A leucine on a loop of the ubiquitin-like protein NEDD8 stood out at this binding site, ringed by side chains from helices 3 and 4 of a 78-residue minibinder. Nearby, the target offered a strand isoleucine, an arginine and several lysines.

Target sequence: MLIKVKTLTGKEIELDIEPNDKVERIKEKVEEKEGIPPPQQRLIFAGKQMNDDKTATDYKVTHHSFIYLQGKAPNSR

Starting binder: MDKIKELAEKFRNVDEAEIEEKAEEVVEENGLSIDEIFELADEVIDIFNEGPDDDSPETEKKMTAFFEALQDLIKKLQ

The two are predicted to dock like this:
Amino acid sequence: MLIKVKTLTGKEIELDIEPNDKVERIKEKVEEKEGIPPPQQRLIFAGKQMNDDKTATDYKVTHHSFIYLQGKAPNSR
Amino acid sequence: MDKIKELAEKFRNVDEAEIEEKAEEVVEENGLSIDEIFELADEVIDIFNEGPDDDSPETEKKMTAFFEALQDLIKKLQ
Repeated sequence: MLIKVKTLTGKEIELDIEPNDKVERIKEKVEEKEGIPPPQQRLIFAGKQMNDDKTATDYKVTHHSFIYLQGKAPNSR
Repeated sequence: MDKIKELAEKFRNVDEAEIEEKAEEVVEENGLSIDEIFELADEVIDIFNEGPDDDSPETEKKMTAFFEALQDLIKKLQ
């Protein structure tokens, strides 16, 4: 399913995820696009921070869901 | 540092409609850098996510307003 991730700097990225993907896997896909290591990422859906060991389905993420990403790129001080 | 945590506490009881004004006040009155804005975001996320793991339309609206307000402030500083 396609989801949108919006960064604190206002950038939007699209990810193709599976409903059973764990949040940690989603963070790996974010790293591939943004370069932010997963331990530095916080994903927020519907106002709730997503825990690594849960799945997209656990948070009721659906097609075209919108997720906020809080995290700093390595070149940010 | 307790500064950013103390500032984040100012968001605990702020309604969605006032989040943008509060974020501007906190950032501008304290001269926060972009790095400190990122730290503030971390602390406010923790505050908004305290308590039961329930669906909360109010929390969703506040978090959205907060992120959008910080995005605007970061854009001004860049």

All structures and changes in binding were computed, and none was checked by experiment. Each candidate was built on the reference, the best design so far, and replaced it only if predicted to bind better.

The first candidate was I45->M + N49->Q + M63->E. Binder I45 had rested on target R42, I44 and Q70, binder N49 had hydrogen-bonded to the backbone of target G47 and Q49, and binder M63 had covered that glycine. With these substitutions, the binder was predicted to bind less avidly. The methionine preserved the packing at 45, but the glutamine bonded only to target G47. That loss, or the new charge at 63, may have been responsible.

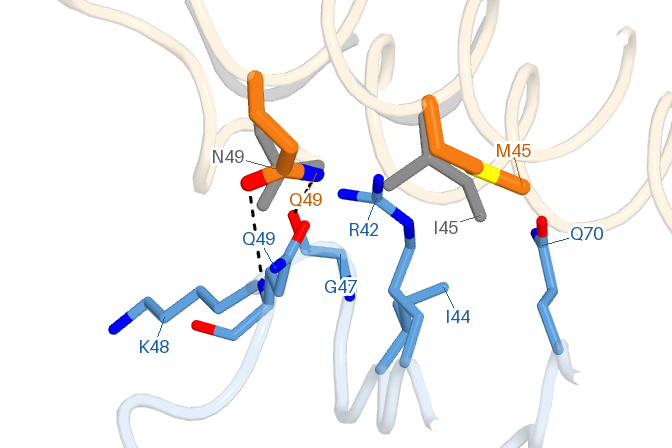
I45->M and N49->Q near target R42, I44 and G47, with old side chains gray, new ones orange and target residues blue. These views use one predicted model apiece and draw its polar contacts as dashes; some don't hold up in repeat predictions, and the text doesn't count them.

Q71->E altered a glutamine that touched target K6, L8 and G10 and bonded to the backbone of target T7. Predicted binding stayed put. The glutamate formed a salt bridge with target K6 while binder E68 lost its own, suggesting that one ion pair had merely replaced another.

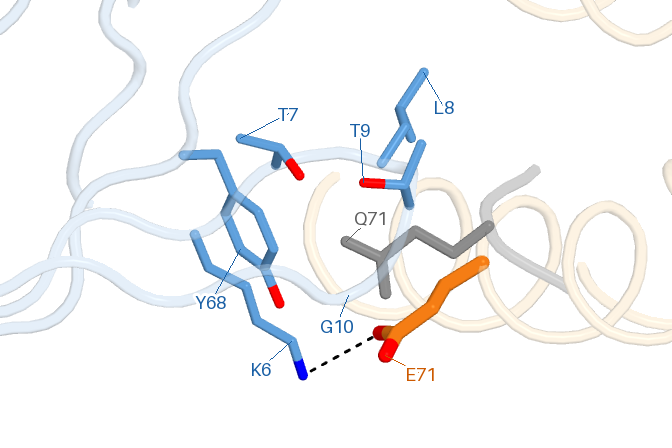
Q71->E beside target K6, T7, L8 and G10.

In D42->G + Q78->M, the aspartate had paired with target R42 and hydrogen-bonded to target Q70, while the glutamine had grazed target T9. Following these substitutions, the modelled complex showed essentially unchanged binding. Glycine retained only a backbone hydrogen bond with target R42, so the aspartate side chain seemed less important than its contacts implied.

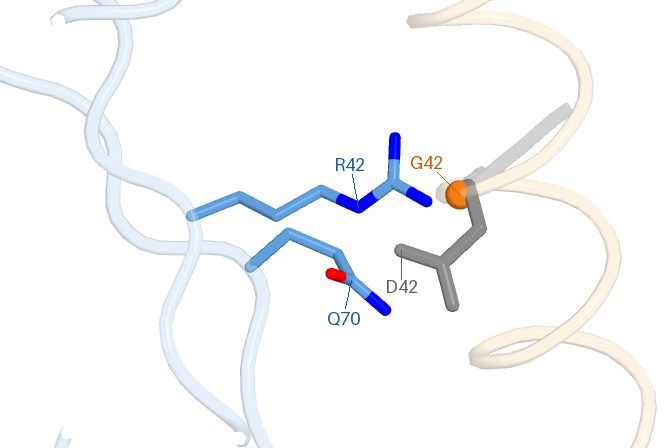
D42->G opposite target R42 and Q70.

N49->L + L70->W + Q71->M replaced the binder's amides that bonded to the target backbone, along with a leucine lying on target L8. Computed binding held level. The new leucine met target Q49, the tryptophan stayed on target L8, and the methionine lay along target K6, T7, L8 and G10. Nonpolar packing perhaps repaid the lost hydrogen bonds.

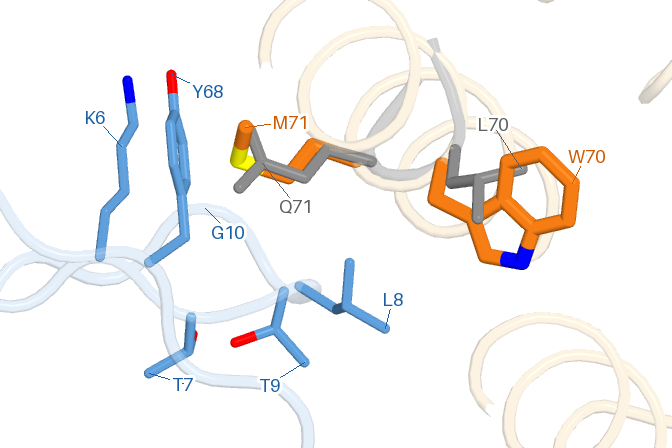
Q71->M and L70->W around target K6, L8 and G10.

D35->L + N49->Y changed the aspartate paired with target K72 and the asparagine bonded to target G47 and Q49. The resulting binder was expected to bind less avidly. The leucine found no lasting partner, and the tyrosine leaned on target I44, G47 and K48 without hydrogen bonding. The ring may have been too bulky there, though its effect was not isolated.

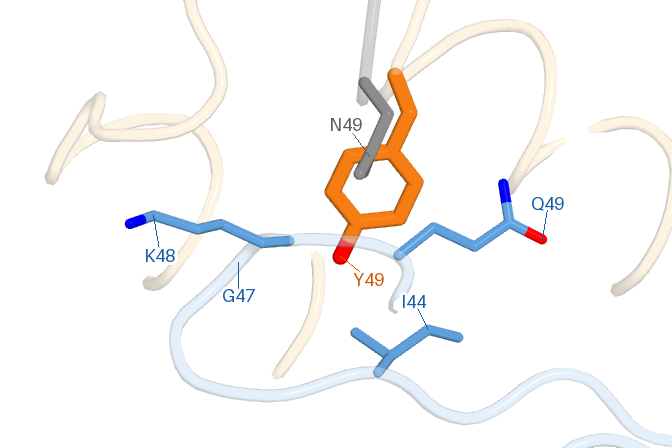
N49->Y among target I44, G47, K48 and Q49.

L70->I moved the branch point of a side chain resting on target L8. When it was made, predicted binding stayed put. Isoleucine touched the same residue, so this contact apparently tolerated either shape.

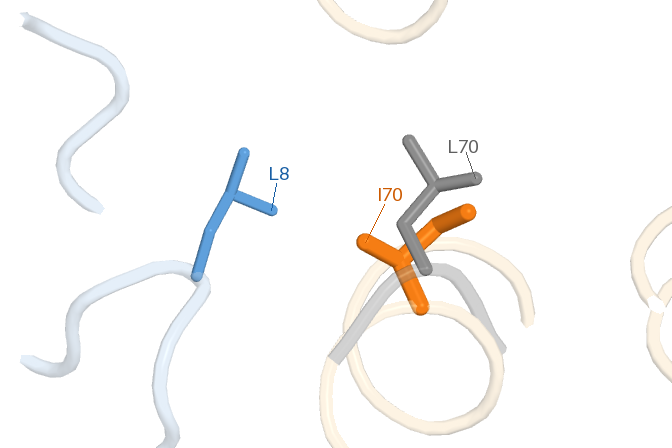
L70->I next to target L8.

Before F38->V + E60->M, the binder's ring had spanned target L8, G71 and K72, and its glutamate had touched target A46. Afterwards, the modelled complex showed impaired binding. Valine kept the backbone bond with target Q70 but none of the ring's packing, while methionine shifted to target G47 and K48. A small branched side chain cannot cover the area of a ring, which made valine the likelier cause.

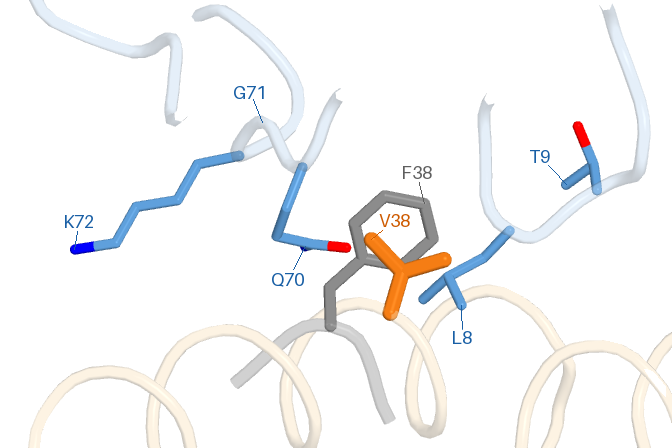
F38->V facing target L8, Q70, G71 and K72.

T59->G + L70->Y involved residues lying against target G47 and L8, respectively. Predicted binding went down. Tyrosine still reached target L8, but glycine scarcely met target G47, and binder N49 lost its bonds to the target backbone. Glycine may have loosened helix 4, or the tyrosine may have shifted the fit.

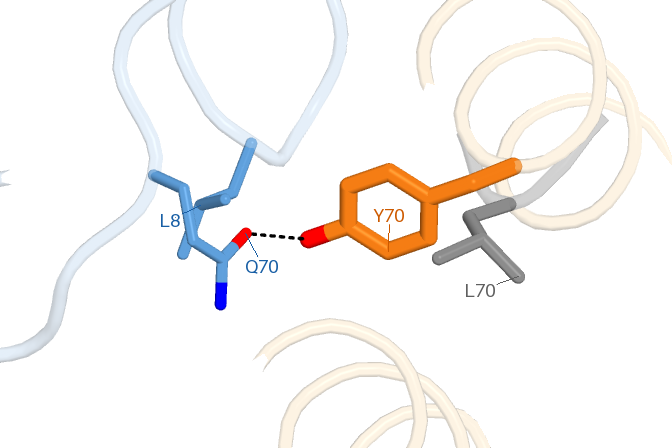
L70->Y near target L8 and Q70.

Q71->I returned to the glutamine that bonded to target T7 and touched target K6, L8 and G10. With this substitution, the binder was predicted to bind more avidly, and it became the reference. Isoleucine gave up the hydrogen bond but kept the packing, and binder E68 settled against target Y68. A compact hydrophobic group probably suited the surroundings of target L8 better than an amide, which is costly to strip of water.

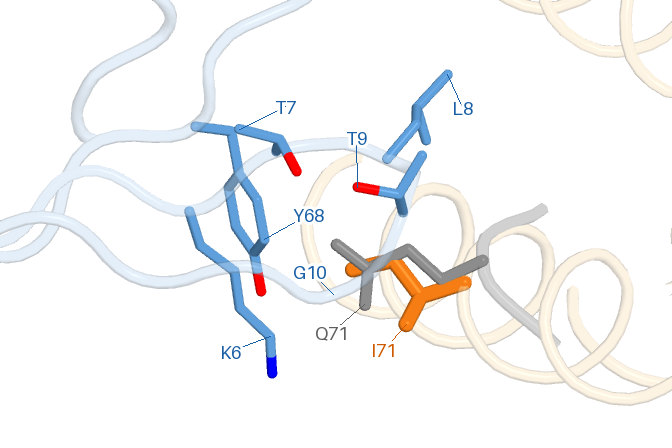
Q71->I beside target K6, L8, G10 and Y68.

N49->L + T59->R changed the asparagine bonded to target G47 and Q49 and the threonine resting on that glycine. When both were made, predicted binding went up, and the pair joined the reference. Leucine lay against target Q49, arginine hydrogen-bonded to the backbone of target G47, and binder D55 gained a salt bridge with target K48. The leucine had earlier appeared in a neutral candidate, so the gain may have depended on arginine taking over the asparagine's backbone bonding.

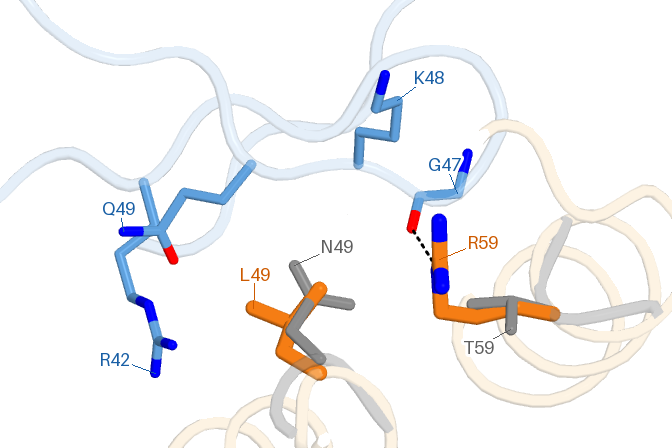
N49->L and T59->R along target G47, K48 and Q49.

D46->Q + D54->W removed an aspartate paired with target R42 and another that by now only brushed target K48. Following these substitutions, the modelled complex showed severely impaired binding. Glutamine offered the arginine only a hydrogen bond, tryptophan found no stable contact, and binder D42 let go of target Q70. Withdrawing negative charge from this basic surface was a plausible cause.

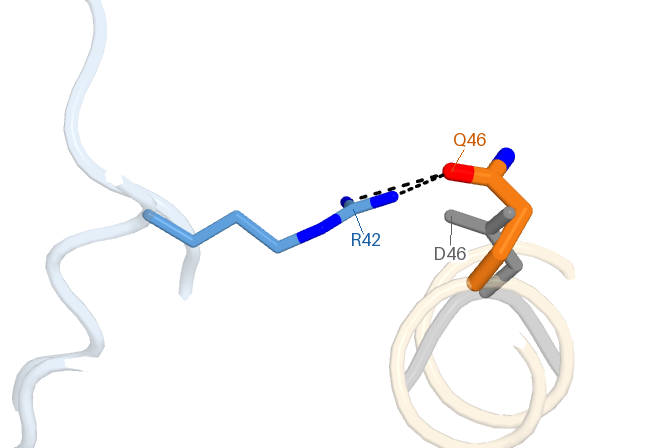
D46->Q opposite target R42.

In D42->K + D55->N + R59->K, binder D42 had paired with target R42, binder D55 with target K48 and K60, and binder R59 had bonded to target G47. Computed binding fell steeply. Those salt bridges disappeared, the asparagine managed a hydrogen bond to target K48, and binder K59 hardly reached the glycine. Since glycine had been tolerated at binder position 42, repulsion between lysine and the target's arginine, or the other losses, probably mattered more than losing that acid.

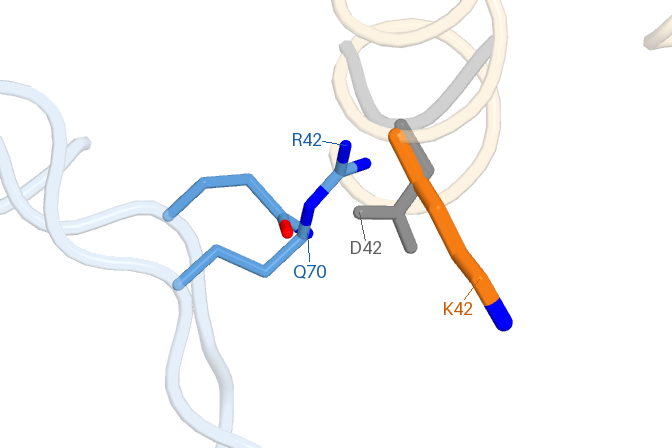
D42->K facing target R42 and Q70.

F38->Y + K61->R + T64->D altered the ring on target L8, G71 and K72, a lysine with no lasting target contact, and a threonine on target Y68. The binder was expected to bind much as before. The new residues reproduced the old contacts, which fitted that result.

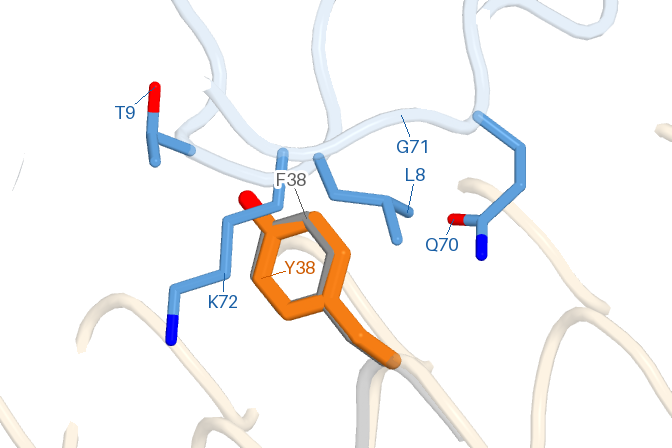
F38->Y against target L8, G71 and K72.

D42->G + I74->T took away the aspartate engaging target R42 and Q70 and an isoleucine on target L8. With both made, predicted binding went down. Glycine again kept only its backbone bond, and threonine traded packing for a hydrogen bond to the backbone of target L8. Because the glycine had been tolerated in an earlier background, suspicion fell on the lost hydrophobic contact at 74.

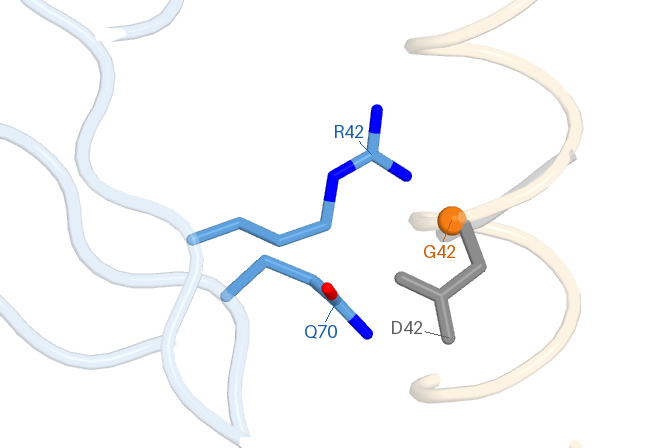
D42->G beside target R42 and Q70.

L49->A shortened the binder leucine lying on target Q49. Following this single substitution, the modelled complex showed greatly impaired binding. Alanine no longer held any contact with the target, which suggested that this end of helix 3 needed a side chain long enough to span the gap.

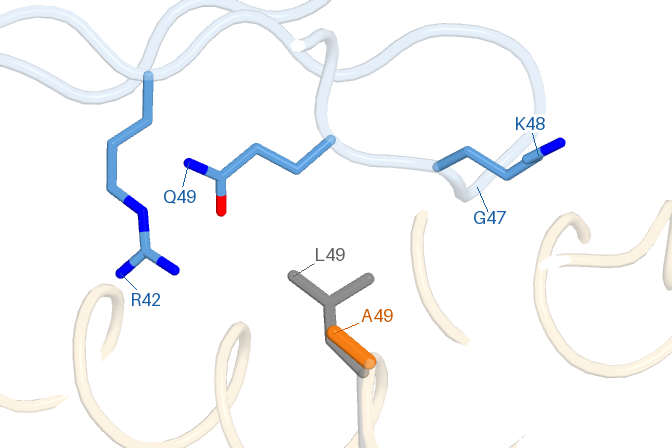
L49->A near target R42, K48 and Q49.

I45->E + E68->W + L70->M replaced an isoleucine on target R42 and Q70, a glutamate bonded to target K6 and Y68, and a leucine on target L8. Predicted binding dropped sharply. Binder E45 gained a salt bridge with target R42 but also lay against target I44, tryptophan rested on target K6 and F66 without the polar bonds, and methionine nearly lost target L8. Burying a carboxylate by a hydrophobic residue, together with the losses at 68, likely outweighed the new ion pair.

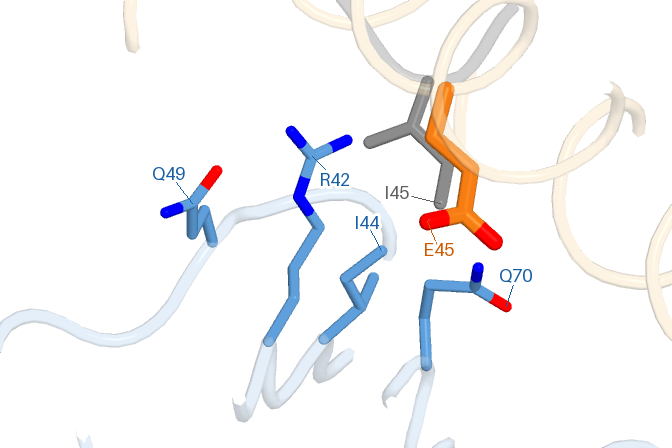
I45->E among target R42, I44 and Q70.

Of the residues changed in D2->S + F38->Y + K61->R, only the phenylalanine had steadily touched the target, lying over its L8, G71 and K72. With these substitutions, the binder was predicted to bind more avidly, and all were carried into the reference. Tyrosine kept the ring's contacts, binder I71 regained target G10, and binder L70 slipped off target L8. The contacts did not explain the gain, especially as the same tyrosine and arginine had been neutral alongside T64->D.

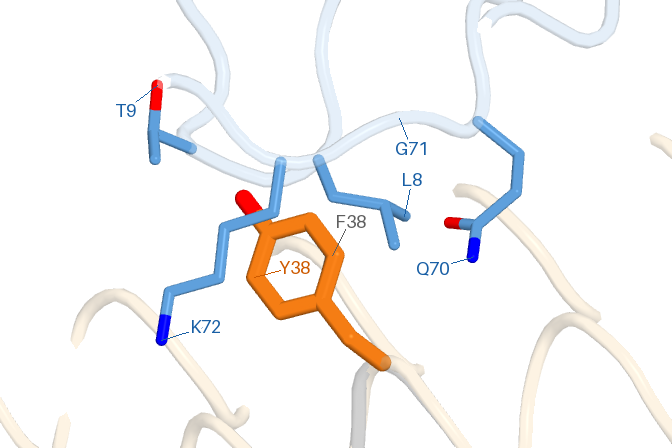
F38->Y with target L8, Q70, G71 and K72.

D35->A + I47->V + D72->Y changed the partner of target K72 and two binder residues outside the interface. When they were made, computed binding stayed put. None of the new side chains engaged the target, so the lost salt bridge seemed dispensable, as ion pairs at an interface's edge often are.

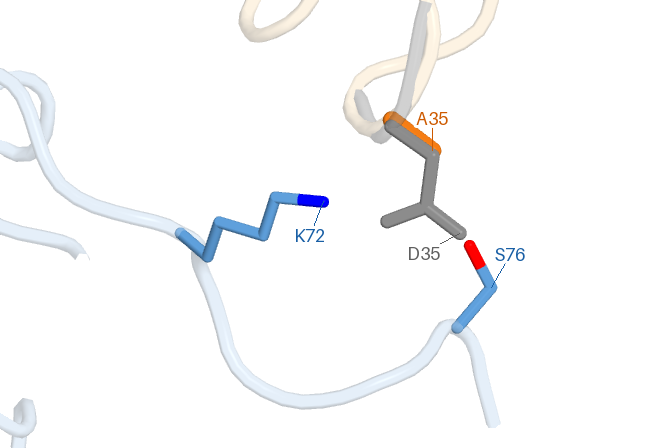
D35->A near target K72 and S76.

R59->Q + E68->D altered the arginine bonded to the backbone of target G47 and the glutamate bonded to target K6 and Y68. The modelled complex then showed impaired binding. Both hydrogen bonds survived, but the shorter aspartate no longer paired with target K6. That was a likely cost, although replacing the arginine could also have contributed.

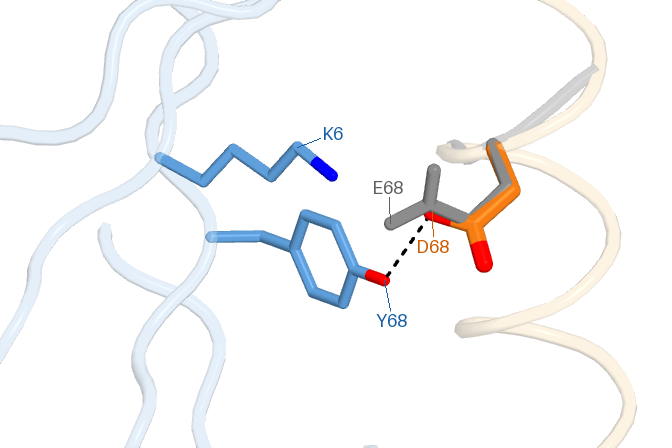
E68->D beside target K6 and Y68.

The best design overall carried D2->S + F38->Y + N49->L + T59->R + K61->R + Q71->I and was predicted to bind far better than the starting binder, with a confidently modelled interface.

Final binder: MSKIKELAEKFRNVDEAEIEEKAEEVVEENGLSIDEIYELADEVIDIFLEGPDDDSPERERKMTAFFEALIDLIKKLQ

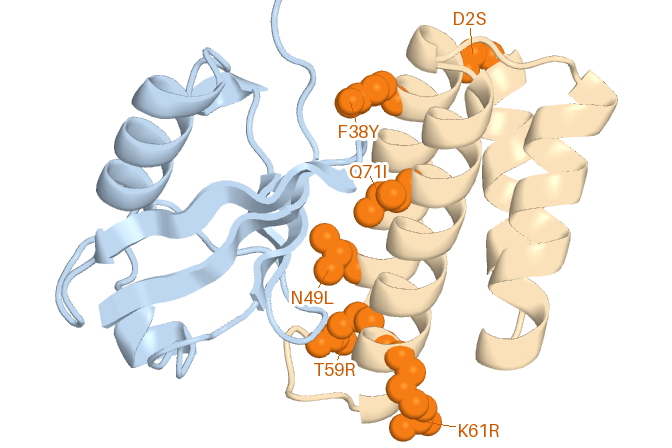
The whole final complex, with the target pale blue, the binder pale orange and side chains that differ from the start as orange spheres.

Taken together, the predictions favored hydrophobic cover around target L8: an aromatic ring at binder position 38 and isoleucines at 71 and 74, alongside binder F67, which was never varied. Across target R42 to Q49, they favored a binder with isoleucine at 45, leucine at 49 and an arginine at 59 that reached the target backbone. The evidence was cleanest at 49 and 71, where single substitutions changed predicted binding.

Around this packing, the models preferred acids facing the target's basic residues, with binder D46 at target R42, binder D55 at target K48 and K60, and binder E68 at target K6, though each was changed only in combination. The binder's acids at 35 and 42 looked more expendable. The predictions argued against shrinking binder positions 38, 49 or 68, putting polar side chains at 45 or 74, or setting a positive charge opposite target R42.